Interviewer: What surface does this nanobody cover?

Designer: A largely hydrophobic sheet, bordered by charged loops, on TATA-box-binding protein from TACK group archaea. Every structure and outcome here is computed, not measured.

Interviewer: The target sequence is: MMLGELAIKIENVVASGALKNKIDLNAVIKMFPEAEYRPKKFPGVILRVKQPTATFLIFCSGKIVCVGAGSEREAETALRKLIRRLEDGGVLIAGEPDIQIKNVVASANLGGSVDLLRLYESTREMRGRVMYEPDQFPGLIYRMERPRAVLLIYSNGRLVCVGARREKDVHDAILKIHHELETKKLIYRG

The starting nanobody is: EVQLVESGGGTVQPGGSLRLSCEVSGTDFRPILMGWDRQAPGKQRELVATISSRSKTTYADSVKGRFAISRDKDKNTVYLEMNNLKPEDTAVYYCDVLYGSKKSKLPNKSWGQGTQVTVSS

Here is the predicted structure of the unmutated complex.
Amino acid sequence: MMLGELAIKIENVVASGALKNKIDLNAVIKMFPEAEYRPKKFPGVILRVKQPTATFLIFCSGKIVCVGAGSEREAETALRKLIRRLEDGGVLIAGEPDIQIKNVVASANLGGSVDLLRLYESTREMRGRVMYEPDQFPGLIYRMERPRAVLLIYSNGRLVCVGARREKDVHDAILKIHHELETKKLIYRG
Amino acid sequence: EVQLVESGGGTVQPGGSLRLSCEVSGTDFRPILMGWDRQAPGKQRELVATISSRSKTTYADSVKGRFAISRDKDKNTVYLEMNNLKPEDTAVYYCDVLYGSKKSKLPNKSWGQGTQVTVSS
């Protein structure tokens, strides 16, 4: 039976917009004096905003990346707002931008500890998709195909889900791994 | 943010070889797992190969013995050497990295825009 103890939290949504034209980064810096542009270190302008809180990476190629949003809707809204501000400030915007969700990062709790070695051993048939090298990374890395996501499973019962492109896929992936662990009796609550 | 740029794709005849490269740039990141996925037209994206920070490699069954993944520790660059290429290897190949950072306690994943590999006579 499903319990509310999973406490799934969307931690970060990354979205991108691709403009049909190049962006004059010097113009962007003039519009936003608080922006950071250190091309020897990073090829894009870094612009941090509040309401909603997000960070934009703006590239001369016309690519704009939004990181740090709390939802798919927040990420898309923030990108559209920035693009309008650029246009209002005189940056040429050709055509409709192509906005896509690129990554959804989430965390959850299984409500108990997990024997990662037993989990690893129980997944031998998943060659190439399950990795457990605790001397290099303390969690077990589980690459799920359906839905496509990567689950990081820690012995204290924490999960991190990365690489999903939809919030629904995060929820489905976390529920699916939780069911597998429960069926295999790998979650210890005592 | 971490950026990945793939290169080395192209068109080859069956039995041919290609070497893909992926340059990873960014600040404050530590690679945990790097790899290559591919997506053929009309198909789902599939795992091809991975390499860990200790250079442990894994491969999809369809490419074992023909493909080799490696990395250059000094440059944050990952390579995929593809030998004895077959028409079914035709796809867009994507590099990805699972990484940590000092600034964030959450691991994260990034991927590139892909490079086309076409195997046809």
């Amino acid at each position: 039976m499903m319990l509310g103890e999973l406490a799934i939290k969307i931690e970060n949504v990354v979205a991108s917009g691709a403009l049909k034209n190049k962006i004059d980064l010097n113009a962007v810096i003039k519009m936003f004096p608080e922006a950071e542009y250190r091309p020897k270190k990073f090829p894009g302008v870094i612009l941090r905003v509040k309401q909603p809180t997000a960070t934009f990476l703006i590239f001369c190629s016309g690519k704009i990346v939004c990181v740090g949003a709390g939802s798919e809707r927040e990420a898309e809204t923030a990108l559209r707002k920035l693009i309008r501000r650029l246009e209002d400030g005189g940056v040429l915007i050709a055509g409709e931008p192509d906005i896509q969700i690129k990554n959804v990062v989430a965390s959850a709790n299984l409500g108990g500890s997990v024997d990662l070695l037993r989990l690893y051993e129980s997944t031998r048939e998943m060659r190439g998709r399950v990795m457990y090298e605790p001397d290099q990374f303390p969690g077990l890395i589980y690459r799920m195909e359906r839905p496509r996501a990567v689950l990081l499973i820690y012995s204290n019962g924490r999960l991190v889900c990365v690489g999903a492109r939809r919030e629904k896929d995060v929820h489905d992936a976390i529920l699916k791994i939780h069911h597998e662990l429960e069926t295999k009796k790998l979650i210890y609550r005592g | 943010e971490v950026q990945l740029v793939e290169s080395g794709g192209g068109t080859v005849q069956p039995g041919g070889s290609l070497r893909l490269s992926c340059e990873v740039s960014g600040t404050d990141f530590r690679p945990i797992l790097m790899g290559w996925d591919r997506q053929a037209p009309g198909k789902q994206r599939e795992l091809v190969a991975t390499i860990s920070s200790r250079s442990k490699t894994t491969y999809a069954d369809s490419v074992k013995g023909r493909f080799a993944i490696s990395r250059d520790k000094d440059k944050n660059t990952v390579y995929l050497e593809m030998n004895n290429l077959k028409p079914e290897d035709t796809a867009v190949y994507y590099c990805d990295v699972l990484y940590g950072s000092k600034k964030s306690k959450l691991p994260n994943k990034s991927w590139g825009q892909g490079t086309q590999v076409t195997v046809s006579s």

Numbering is sequential along each chain, without an antibody scheme. What comes of the binder swaps p.Ile32Leu and p.Lys103Tyr?

Designer: Ile32 in CDR1 touches target Phe137; Lys103 in CDR3 has no lasting partner. Predicted affinity is lower. Leu32 keeps that contact and Tyr103 finds none, leaving the decline unexplained.

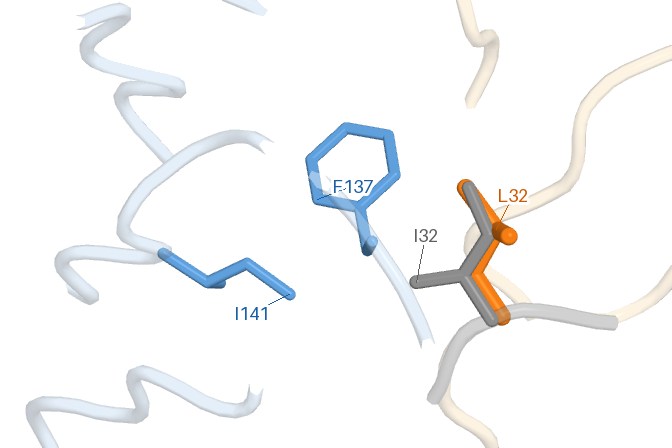
The p.Ile32Leu swap near target Phe137 and Ile141, with the old side chain gray, the new orange and the target blue. Here and below, any dashes link polar atoms that lie close in one sampled model; a bond that most other predictions lack is treated as absent in the text.

Interviewer: And p.Leu98Phe with p.Pro107Asp?

Designer: In CDR3, Leu98 rests against target Ile141 and Leu152, and Pro107 against target Phe137, Leu152 and Val160. This step is far inferior by the score. No reliable binding geometry emerges; extra bulk and charge may disrupt this hydrophobic patch.

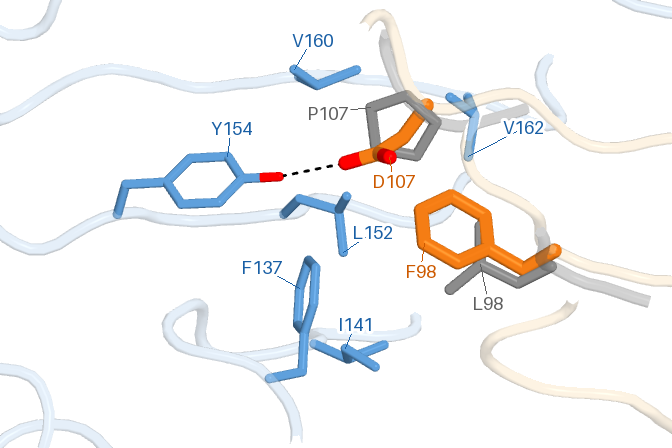
Swaps p.Leu98Phe and p.Pro107Asp near target Phe137, Ile141 and Leu152.

Interviewer: What about p.Ser53His and p.Leu98Trp?

Designer: Ser53 in CDR2 hydrogen-bonds to target Gln136, while Leu98 sits on that patch. The pair is expected to reduce affinity sharply. Placement becomes uncertain, perhaps because tryptophan cannot fit leucine's space.

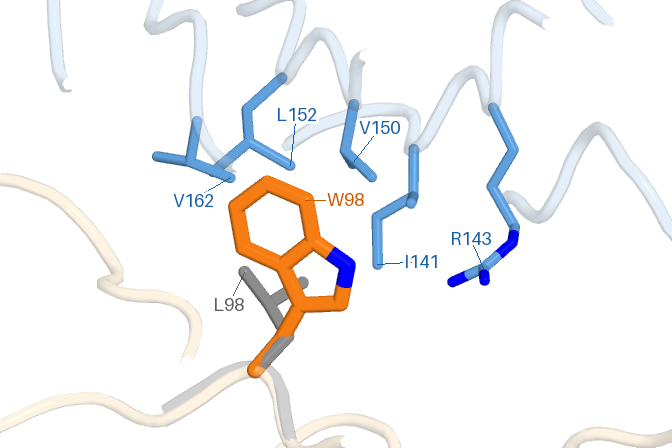
The p.Leu98Trp swap, overlaid on the earlier pose, near target Ile141 and Leu152.

Interviewer: How about p.Leu98Val with p.Pro107Phe?

Designer: Both original residues meet target Leu152. Predicted affinity is much lower, with no dependable docking. Shape may matter here as well as hydrophobicity.

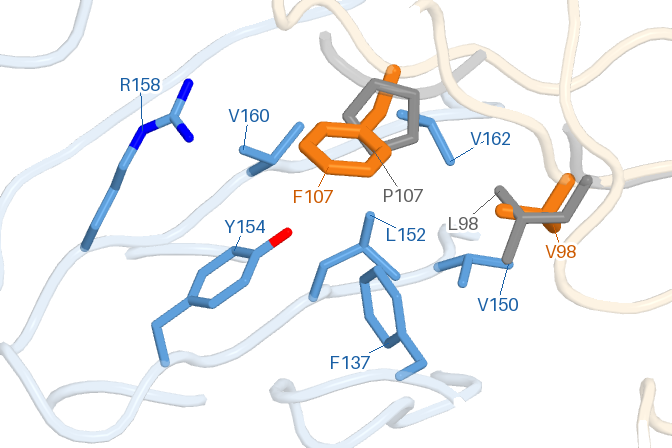
Swaps p.Leu98Val and p.Pro107Phe near target Phe137, Leu152 and Val160.

Interviewer: And p.Ser52Lys with p.Pro107Leu?

Designer: Ser52 in CDR2 touches target Met131 and hydrogen-bonds to Glu133; Pro107 covers the hydrophobic patch. The score is essentially unchanged, so the starting design remains the parent sequence, our best so far. The binder shifts, with Lys52 meeting target Gln136 and Leu107 retaining target Phe137 and Leu152. Contacts gained and lost in CDR1 may balance out.

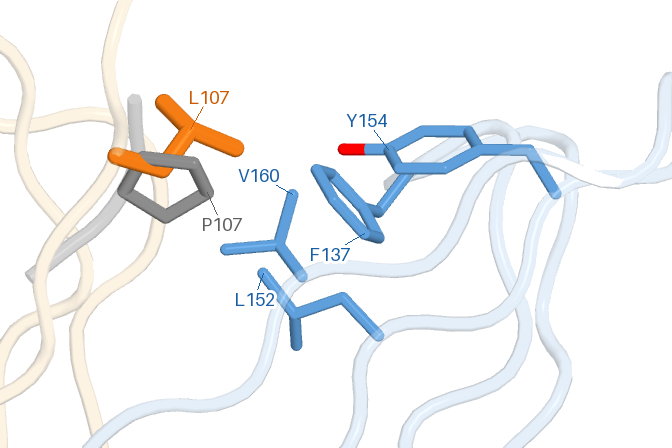
The p.Pro107Leu swap near target Phe137 and Leu152.

Interviewer: What do p.Ser104Arg and p.Asn108Ser do?

Designer: In CDR3, Ser104 has no regular partner and Asn108 hydrogen-bonds to target Asn103. The variant is superior by the score and becomes the parent sequence. Ser108 keeps the bond, Arg104 stays free, and contact with target Val160 is lost, so the contacts don't explain the gain.

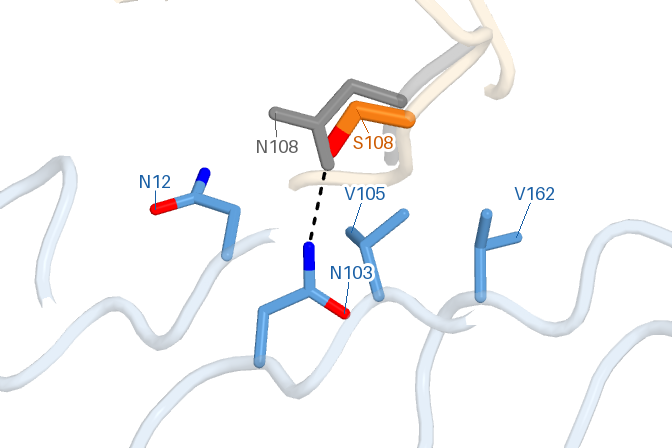
The p.Asn108Ser swap near target Asn103.

Interviewer: What about p.Ser52Lys with p.Leu98Lys?

Designer: Ser52 bonds to target Glu133, and Leu98 lies against target Ile141 and Leu152. These swaps are predicted to destabilize the complex severely, leaving no trustworthy arrangement. Lys52 is tolerated in the earlier pairing, so burying a charge at 98 is the likelier problem.

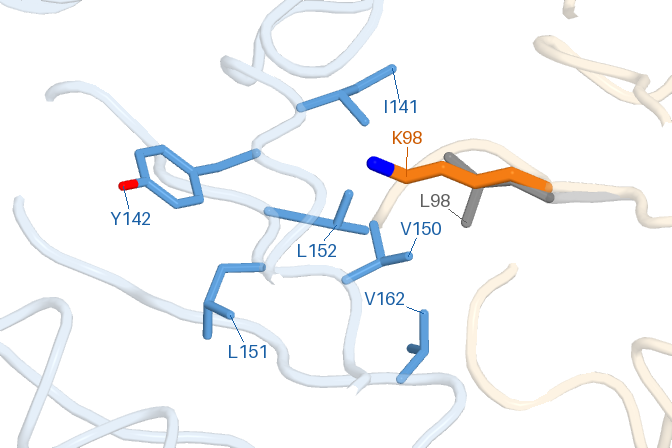
The p.Leu98Lys swap, overlaid on the earlier pose, near target Ile141 and Leu152.

Interviewer: And p.Thr58Leu with p.Lys103Thr?

Designer: Thr58 in CDR2 touches target Gly128; Lys103 is unengaged. Predicted affinity is lower. Leu58 keeps the contact and Thr103 makes none, but binder framework Asp37 loses its salt bridge to target Arg148, which may contribute.

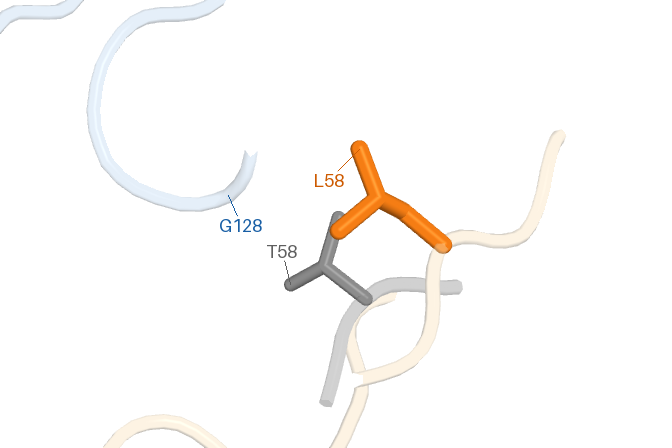
The p.Thr58Leu swap near target Gly128.

Interviewer: How do p.Arg54Ser and p.Lys56Arg fare?

Designer: In CDR2, Arg54 forms a salt bridge with target Asp135 and touches Gln136, while Lys56 grazes target Tyr120 and Glu133. This step is expected to enhance affinity, and both swaps carry forward. Ser54 hydrogen-bonds to target Glu133; Arg56 makes a salt bridge with that glutamate and a hydrogen bond with target Tyr120. This network plausibly outweighs the lost bridge.

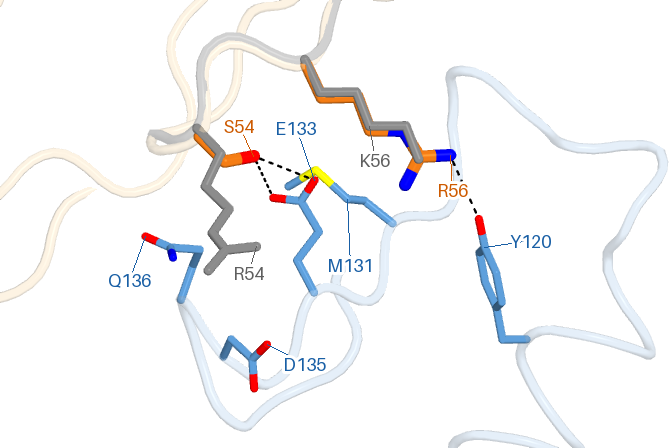
Swaps p.Arg54Ser and p.Lys56Arg near target Tyr120, Glu133 and Asp135.

Interviewer: What about p.Ile32Tyr and p.Ser108Val?

Designer: Ile32 meets target Phe137, and Ser108 bonds to target Asn103. The result is far inferior by the score. Tyr32 keeps its partner, but Val108, lacking a hydroxyl, disengages, and binder Gln3 loses a hydrogen bond to target Lys63. Those missing bonds may account for it.

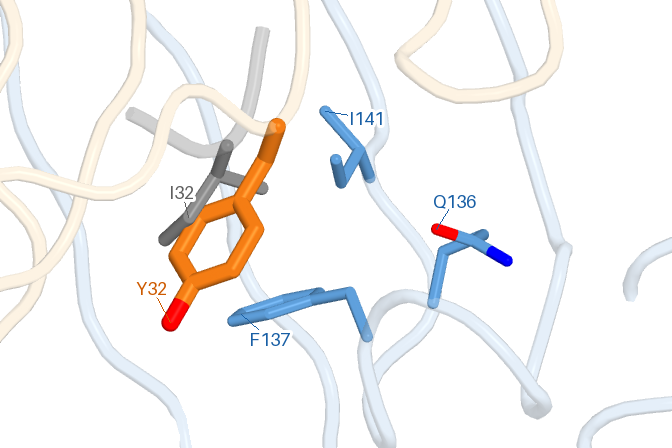
The p.Ile32Tyr swap near target Phe137.

Interviewer: And p.Pro31Thr with p.Lys103Asp?

Designer: Neither Pro31 in CDR1 nor Lys103 consistently touches the target. Predicted affinity is much lower, and the binder cannot be placed reliably. Altered loop shape or charge could matter, but the contacts offer no answer.

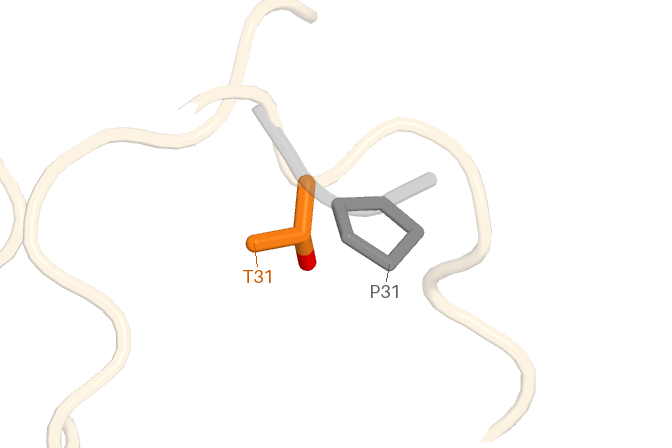
The p.Pro31Thr swap, overlaid on the earlier pose, with no target residue close enough to draw.

Interviewer: What follows from p.Leu98Ile and p.Ser108Gly?

Designer: Leu98 contacts target Ile141 and Leu152; Ser108 bonds to target Asn103. Together the swaps are predicted to destabilize the complex. Ile98 meets target Val150 instead, and Gly108 only brushes target Val162. Different branching and the lost bond probably loosen the fit.

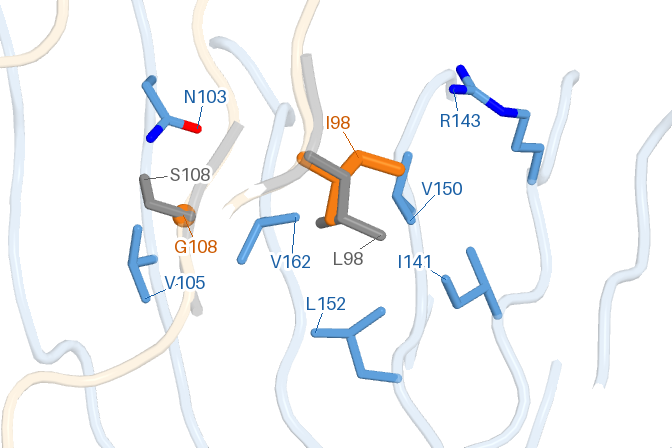
Swaps p.Leu98Ile and p.Ser108Gly near target Asn103, Val150 and Leu152.

Interviewer: How about p.Thr27His and p.Ser52Glu?

Designer: Thr27 in CDR1 lacks a stable contact, while Ser52 meets target Met131 and bonds to Glu133. A large reduction in affinity is expected. His27 stays free, and Glu52 sits near target Glu133, suggesting repulsion in place of a hydrogen bond.

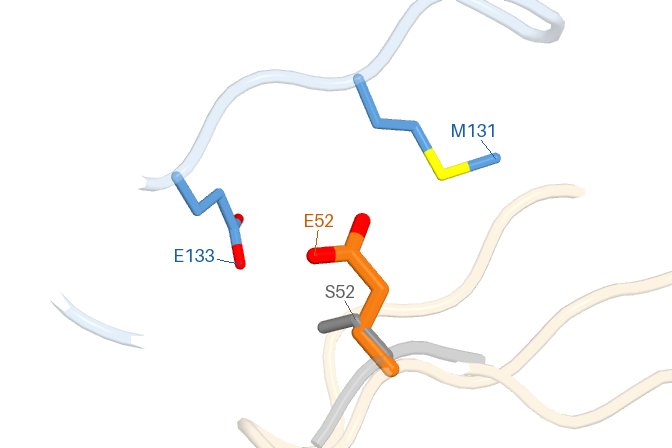
The p.Ser52Glu swap near target Met131 and Glu133.

Interviewer: And p.Ser53Asn with p.Asp96Ile?

Designer: Ser53 bonds to target Gln136; Asp96 in CDR3 skims target Arg143. By the score, this variant is markedly inferior. Both replacements only graze those partners. Losing the bond, or the negative charge near arginine, could be responsible.

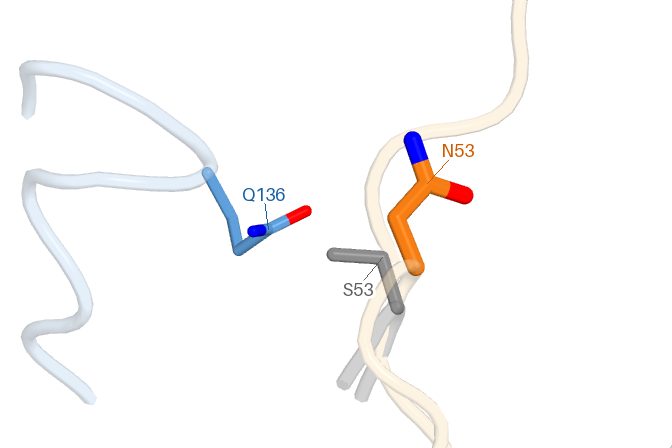
The p.Ser53Asn swap near target Gln136.

Interviewer: What do p.Ile32Leu and p.Leu106Trp give?

Designer: Ile32 touches target Phe137, and Leu106 in CDR3 touches target Glu11. Predicted affinity is far lower. Leu32 keeps its contact and Trp106 adds target Ser107, Arg158 and Val160, so broader contact need not mean better fit. Leu32 also appears in an earlier inferior variant and may share the blame.

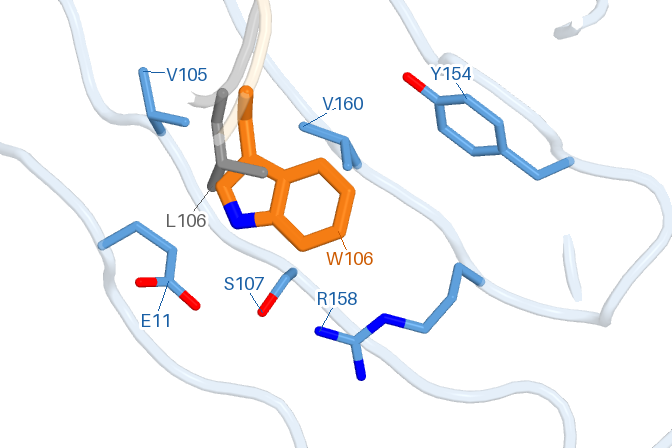
The p.Leu106Trp swap near target Glu11, Arg158 and Val160.

Interviewer: And p.Leu33Gln with p.Lys109Ile?

Designer: Leu33 in CDR1 touches target Met131. Lys109 in CDR3 bonds through its backbone to target Asn103 and lies against Val150, Val162 and Gly163, near the target's positive Arg143. The pair is predicted to stabilize the complex and joins the parent sequence. Gln33 meets target Ile141 and hydrogen-bonds to Arg143, while Ile109 keeps the backbone bond and target Val162. The new bond and reduced repulsion may outweigh the loss of binder Asp37's salt bridge to that arginine.

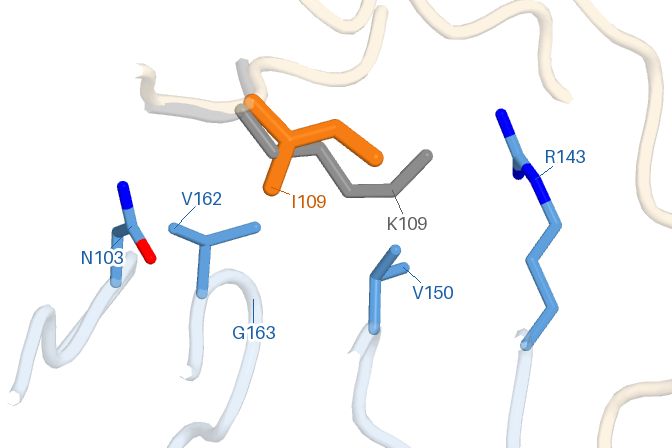
The p.Lys109Ile swap near target Asn103, Arg143 and Val162.

Interviewer: Which design is best overall?

Designer: The one carrying p.Leu33Gln, p.Arg54Ser, p.Lys56Arg, p.Ser104Arg, p.Asn108Ser and p.Lys109Ile. It is far superior to the start by the score, with a confidently modelled interface.

Its sequence is: EVQLVESGGGTVQPGGSLRLSCEVSGTDFRPIQMGWDRQAPGKQRELVATISSSSRTTYADSVKGRFAISRDKDKNTVYLEMNNLKPEDTAVYYCDVLYGSKKRKLPSISWGQGTQVTVSS

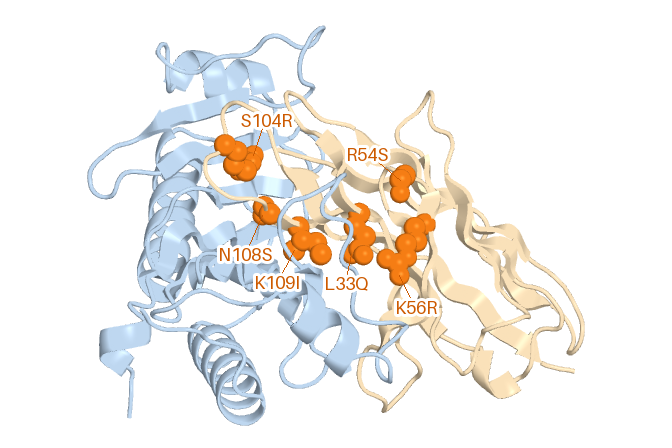
The final complex, with the target pale blue, the binder pale orange and changed side chains as orange spheres.

Interviewer: What does this target want from a binder?

Designer: Since the swaps come in pairs, individual preferences are inferences. The predictions favor binder Ile32, Leu98 and Pro107 over the hydrophobic patch of target Phe137, Ile141 and Leu152. They favor small hydrogen-bonding serines at binder positions 52 to 54, plus Arg56, around target Glu133 and Gln136, and binder Ser108 at target Asn103. Near target Arg143, they prefer the binder's polar Gln33, acidic Asp96 and uncharged Ile109. They disfavor replacing binder Leu98, placing an acid at 52, or removing the hydrogen-bonding side chain at 108.